# Antibody Fv mutants against a DUF38 domain-containing protein

The target was a DUF38 domain-containing protein from Cytophagales.

Target sequence: MSQVTSDSQQLLFETSHSSLHQCDELERYILQFKGDSIHFRACELITFKRKVQKIDLVKLLDSETPDVEIVHMPHCDRIFAFTIEDVLELKELFAGAFTMLELNSMIHRQLVRRPF

Starting Fv, numbered sequentially along each chain: VH: QVQLVQSGAEVKKPGSSVKVSCKASGYTFTDYSIHWVRQAPGQGLEWMGIIDPKYGFTYYNQRFKGRVTITADESTSTAYMELSSLRSEDTAVYYCARIDLSLGALAYWGQGTLVTVSS VL: DIVMTQTPLSLSVTPGQPASISCRSSQSLEEFEDDTYLHWYLQKPGQSPQLLIYKVSNRFSGVPDRFSGSGSGTDFTLKISRVEAEDVGVYYCMQMVDDPITFGQGTKLEIK

All structures and outcomes described here were predicted computationally, not measured, and real binding may differ.

## 1. Heavy Asp31Asn

Heavy Asp31Asn, in CDR-H1, was predicted to be neutral, and the starting design remained the running best. Neither residue made a lasting contact with the target, which probably explains why removing the negative charge mattered so little.

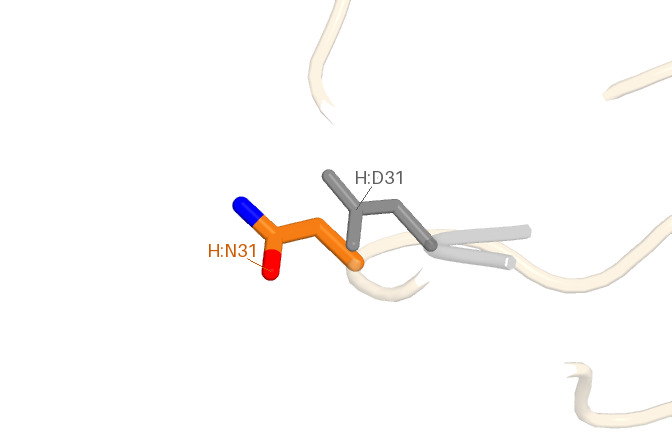
Heavy Asp31Asn, with the old side chain gray and the new one orange; target residues, blue in close-ups, are too distant to appear here. Throughout, dashed lines are the polar contacts of just the one model drawn; some don't hold up in repeat predictions, and the text doesn't count them.

## 2. Light Phe32Leu

Light Phe32Leu, in CDR-L1, left predicted binding about the same and was not kept. The phenylalanine lay against target Ile46 and Thr47, whereas leucine only grazed Ile46. Close aromatic packing on this helical region therefore seemed dispensable.

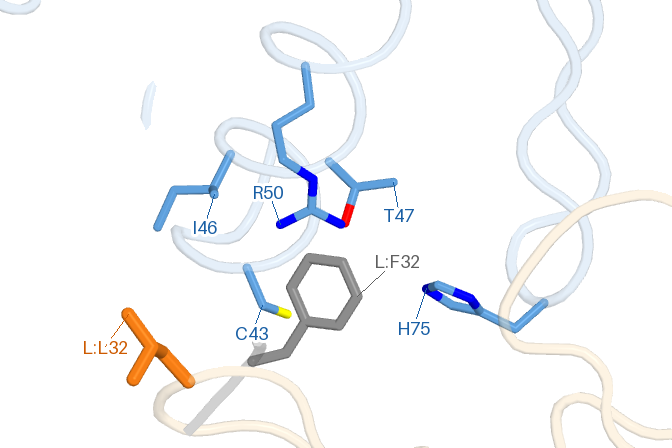
Light Phe32Leu with target Cys43, Ile46, Thr47, Arg50 and His75.

## 3. Heavy Ile99His

With heavy Ile99His, in CDR-H3, predicted affinity fell sharply, and isoleucine was retained. It had rested against His75 and Asp77 of the target. The mutant could not be placed reliably, so its contacts are unknown, but a polar ring may fit poorly where a branched aliphatic side chain sat.

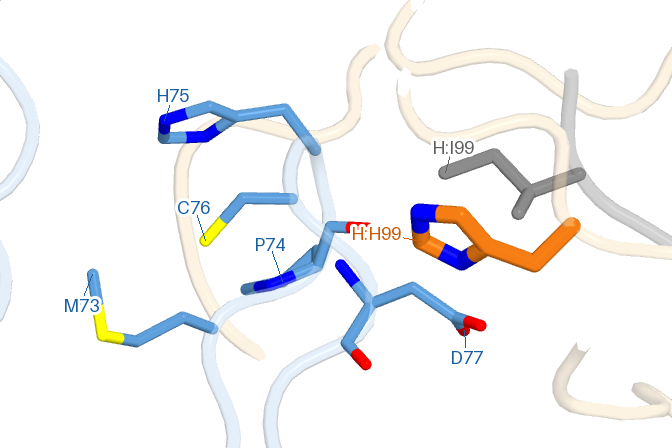
Heavy Ile99His, laid onto the earlier design's pose, with target residues Met73 through Asp77.

## 4. Heavy Phe57Val + heavy Thr58Ala + light Glu31Leu

The mutant carrying heavy Phe57Val + heavy Thr58Ala + light Glu31Leu ranked higher and became the running best. In CDR-H2, valine preserved the phenylalanine's contacts with target Ile79 and Ala81 and added Ile70, suggesting that a compact hydrophobic group suits these strands. Heavy residue 58 only brushed target Ile70, before and after.

In CDR-L1, residue 31 exchanged a marginal contact with target Arg50 for one with His75. Nearby, light Asp34 gained a salt bridge to target Arg41 and contact with Cys43. No mutation was tested alone, so none could be credited with the gain.

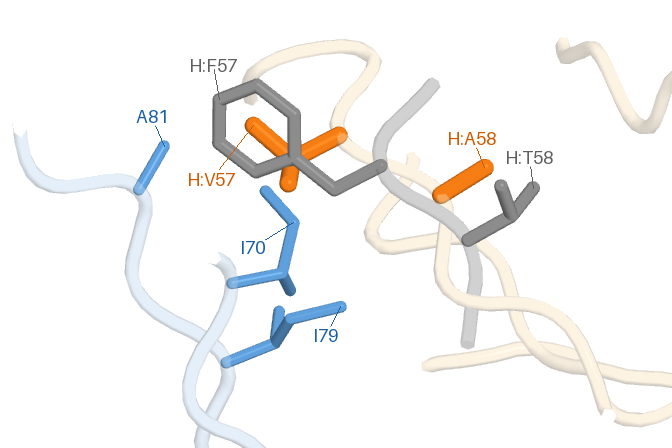
Heavy Phe57Val + heavy Thr58Ala with target Ile70, Ile79 and Ala81.

## 5. Light Asp98Glu

Light Asp98Glu, in CDR-L3, ranked level with the running best and was not adopted. Aspartate formed a salt bridge with target Lys51, while the longer glutamate kept the charge but only skimmed target Lys54 and Pro74. That particular bridge was apparently not essential.

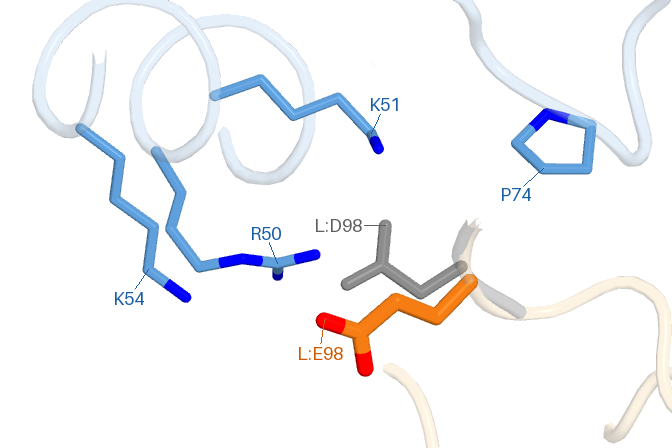
Light Asp98Glu with target Arg50, Lys51, Lys54 and Pro74.

## 6. Heavy Leu101Tyr

Heavy Leu101Tyr, in CDR-H3, was predicted to be beneficial and was carried forward. Leucine had touched target Cys76 and Asp77, whereas tyrosine touched only Asp77. Heavy His35 gained a hydrogen bond to that aspartate, heavy Ser33 lost its backbone hydrogen bond with it, and light Leu31 settled against target His75. The tyrosine's own contacts did not explain the gain, which may have come from these surrounding adjustments.

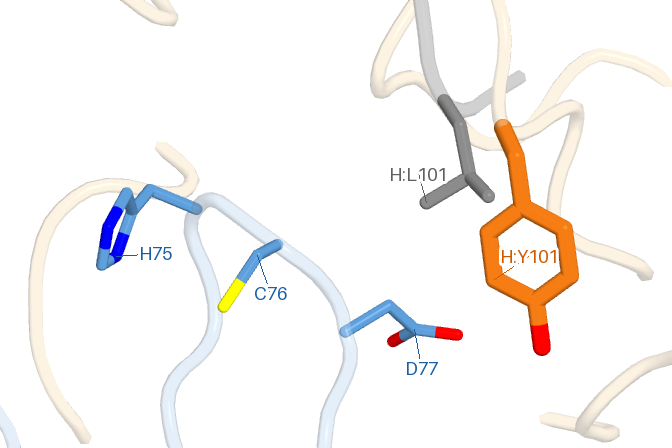
Heavy Leu101Tyr with target His75, Cys76 and Asp77.

## 7. Light Asp98Lys

Light Asp98Lys made predicted binding much weaker and was discarded. In the running best, this CDR-L3 aspartate formed salt bridges with Arg50 and Lys51 on a target helix; the mutant had no dependable bound arrangement. Since glutamate had been tolerated without a bridge, repulsion between lysine and this basic patch was a likelier cause than lost pairing alone.

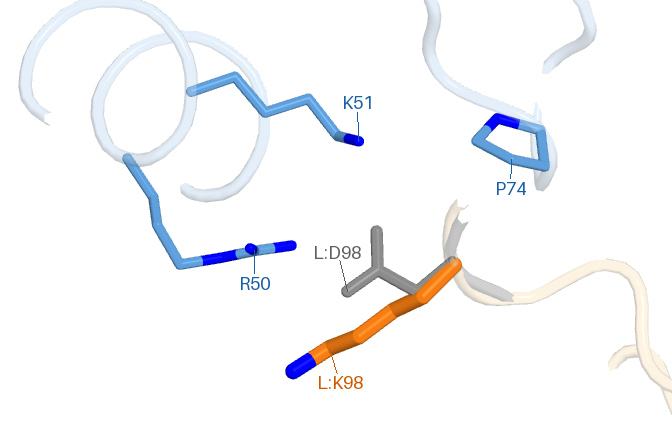
Light Asp98Lys, laid onto the earlier design's pose, with target Arg50, Lys51 and Pro74.

## 8. Light Met96Asn

After light Met96Asn, in CDR-L3, predicted affinity was essentially unchanged, and methionine stayed. Both residues made a backbone-to-backbone hydrogen bond with target His75, which needs no particular side chain and may account for the tolerance. Asparagine also lay against target Pro74 and hydrogen-bonded to its backbone, without evident benefit. Heavy Ile50 replaced heavy Asp52 against target Ile79.

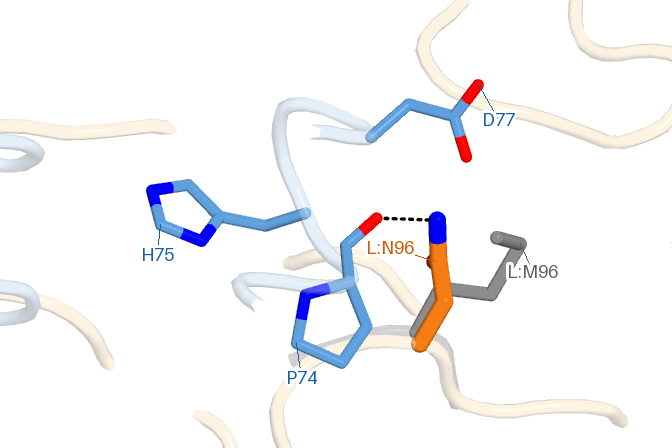
Light Met96Asn with target Pro74, His75 and Asp77.

## 9. Heavy Tyr59Val

Heavy Tyr59Val, in CDR-H2, ranked far lower than the running best and was dropped. Valine still reached target Ile70, His72 and Ile79, as tyrosine had. However, heavy Trp47 in the framework lost contact with target His72, and heavy Val57 lost target Ala81, while heavy Ile50 took over target Ile79 from heavy Asp52. The large ring may have supported neighboring packing in a way that valine could not.

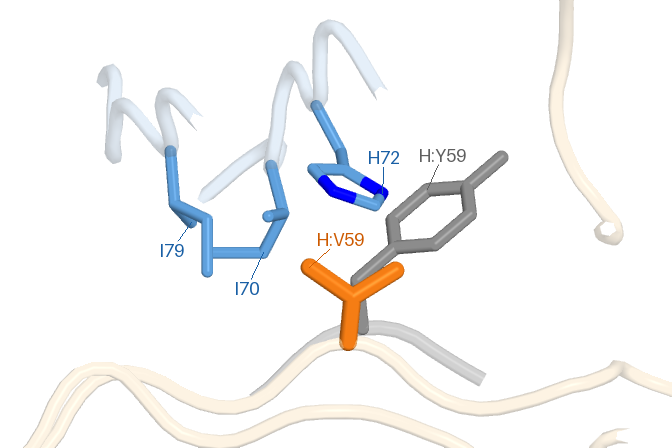
Heavy Tyr59Val with target Ile70, His72 and Ile79.

## 10. Heavy Tyr59Thr

Heavy Tyr59Thr was predicted to be deleterious, so tyrosine was again retained. Threonine met the same target strand residues, but light Asp99 lost its salt bridge to target Lys51. Both small, branched replacements thus fell short, suggesting a preference for the tyrosine's size or aromatic surface. The contacts did not clearly explain why threonine cost less than valine.

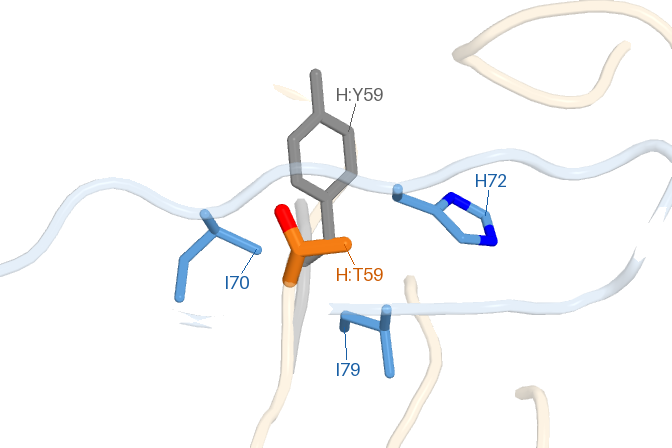
Heavy Tyr59Thr with target Ile70, His72 and Ile79.

## 11. Light Tyr37Arg

With light Tyr37Arg, in CDR-L1, predicted binding was far weaker, and the running best stood. Arginine maintained the contact with target His75 and added a hydrogen bond to its backbone. Around it, the salt bridge to target Arg41 passed from light Asp34 to light Asp35, and light Phe32 shifted from target Ile46 to Cys43. Heavy Ile50 also replaced heavy Asp52 at target Ile79.

These exchanges did not obviously account for so large a loss. Removing an aromatic face from target His75, or placing a positive charge near target Arg41, may have outweighed the added bond.

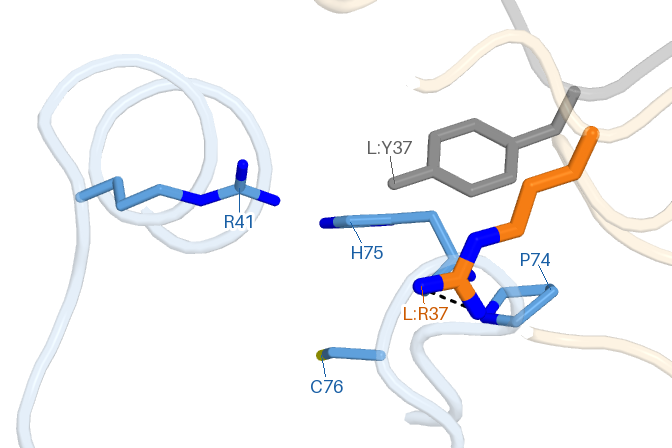
Light Tyr37Arg with target Arg41, Pro74, His75 and Cys76.

## 12. Heavy Val57Thr + light Leu31Phe + light Met96Asn

The combination heavy Val57Thr + light Leu31Phe + light Met96Asn ranked lower and was not kept. In CDR-H2, the more polar threonine held target Ile70 and Ile79 but lost Ala81. In CDR-L1, phenylalanine kept target His75 and extended to Cys43, Glu44 and Thr47, while light Phe32 replaced light Asp34 against Cys43. Light Asn96 again bonded to the backbone of target Pro74 and His75, and target Ile79 passed from heavy Asp52 to heavy Ile50.

Because light Met96Asn alone had been neutral, the loss probably involved one or both of the other mutations, whose effects could not be separated.

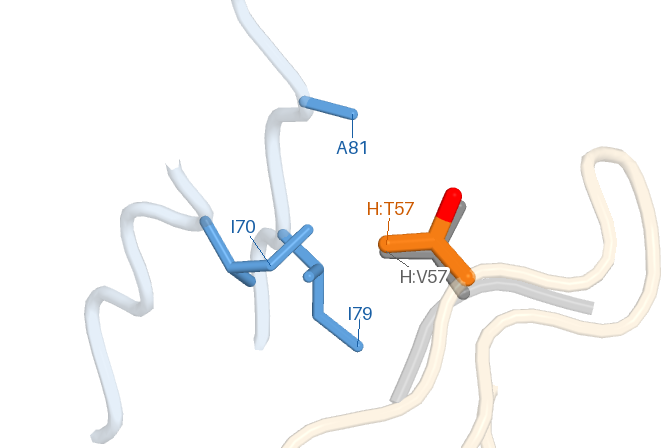
Heavy Val57Thr with target Ile70, Ile79 and Ala81.

## 13. Heavy Ser33Asn

With heavy Ser33Asn, in CDR-H1, predicted affinity rose, and the mutant became the running best. Serine had been left with only a glancing contact to target Asp77, whereas asparagine hydrogen-bonded to both its backbone and its side chain. The longer amide plausibly spanned a gap that the hydroxyl no longer bridged. Heavy Ile50 also replaced heavy Asp52 at target Ile79, but that exchange had accompanied neutral and deleterious mutants too.

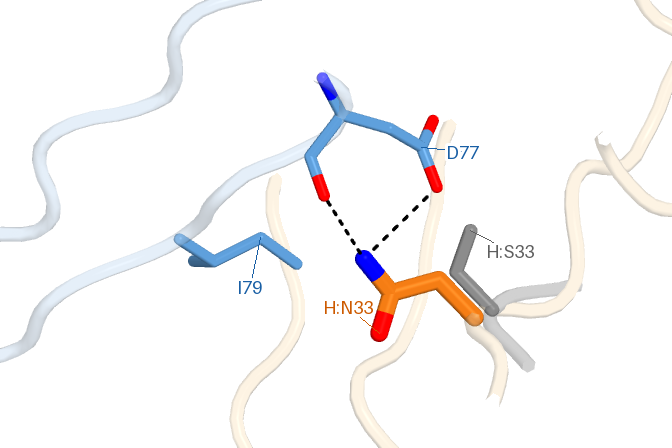
Heavy Ser33Asn with target Asp77 and Ile79.

## 14. Heavy His35Tyr + light Asp99Trp + light Ile101Thr

Heavy His35Tyr + light Asp99Trp + light Ile101Thr was predicted to be strongly deleterious and was rejected. Beforehand, heavy His35 in CDR-H1 hydrogen-bonded to target Asp77. In CDR-L3, Asp99 made a salt bridge to target Lys51 and a hydrogen bond to target His72, and both it and light Ile101 lay against target Pro74.

No trustworthy complex emerged for the mutant. Bulky rings may have disrupted the polar pairings, and threonine may have covered the proline less well, but no single mutation could be blamed.

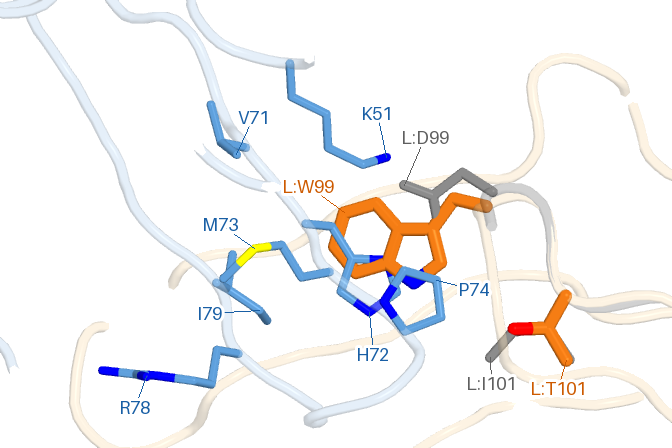
Light Asp99Trp + light Ile101Thr, laid onto the earlier design's pose, with target residues including Lys51, His72, Pro74 and Ile79.

## The best design and the target's preferences

The best design was mutant 13, which ranked far higher than the start and had a confidently predicted interface. It carried heavy Ser33Asn + heavy Phe57Val + heavy Thr58Ala + heavy Leu101Tyr + light Glu31Leu.

Final sequence: VH: QVQLVQSGAEVKKPGSSVKVSCKASGYTFTDYNIHWVRQAPGQGLEWMGIIDPKYGVAYYNQRFKGRVTITADESTSTAYMELSSLRSEDTAVYYCARIDYSLGALAYWGQGTLVTVSS VL: DIVMTQTPLSLSVTPGQPASISCRSSQSLELFEDDTYLHWYLQKPGQSPQLLIYKVSNRFSGVPDRFSGSGSGTDFTLKISRVEAEDVGVYYCMQMVDDPITFGQGTKLEIK

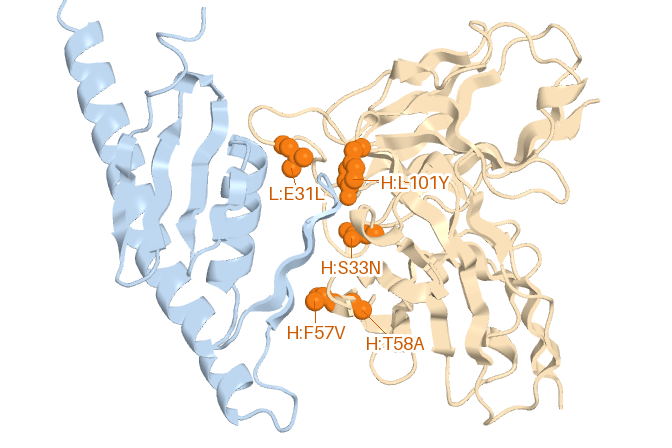
The final complex, with the target pale blue, the binder pale orange and side chains that differ from the start as orange spheres.

Around target Asp77, the predictions favored hydrogen-bonding partners, heavy Asn33 and probably heavy His35, beside an aliphatic heavy Ile99. Tyrosine was preferred to leucine at heavy 101, although it was not among the final design's steady contacts. On the target strands bearing Ile70, His72, Ile79 and Ala81, they favored a large aromatic at heavy 59, accompanied by heavy Trp47, Ile50 and Val57. The case for a compact hydrophobic residue at heavy 57, like that for light Leu31, rested on combined mutations.

In the light chain, the predictions favored aromatic Tyr37 against target His75 and an acidic residue at position 98 near target Arg50 and Lys51. Light Asp34 and Asp99 paired with target Arg41 and Lys51, respectively, and light Ile101 covered target Pro74, though none was varied alone. Heavy 31, light 32 and light 96 tolerated the replacements tried. The changes to avoid, according to the predictions, were positive charge at light 37 or 98, small branched residues at heavy 59, histidine at heavy 99, and the joint introduction of heavy Tyr35, light Trp99 and light Thr101.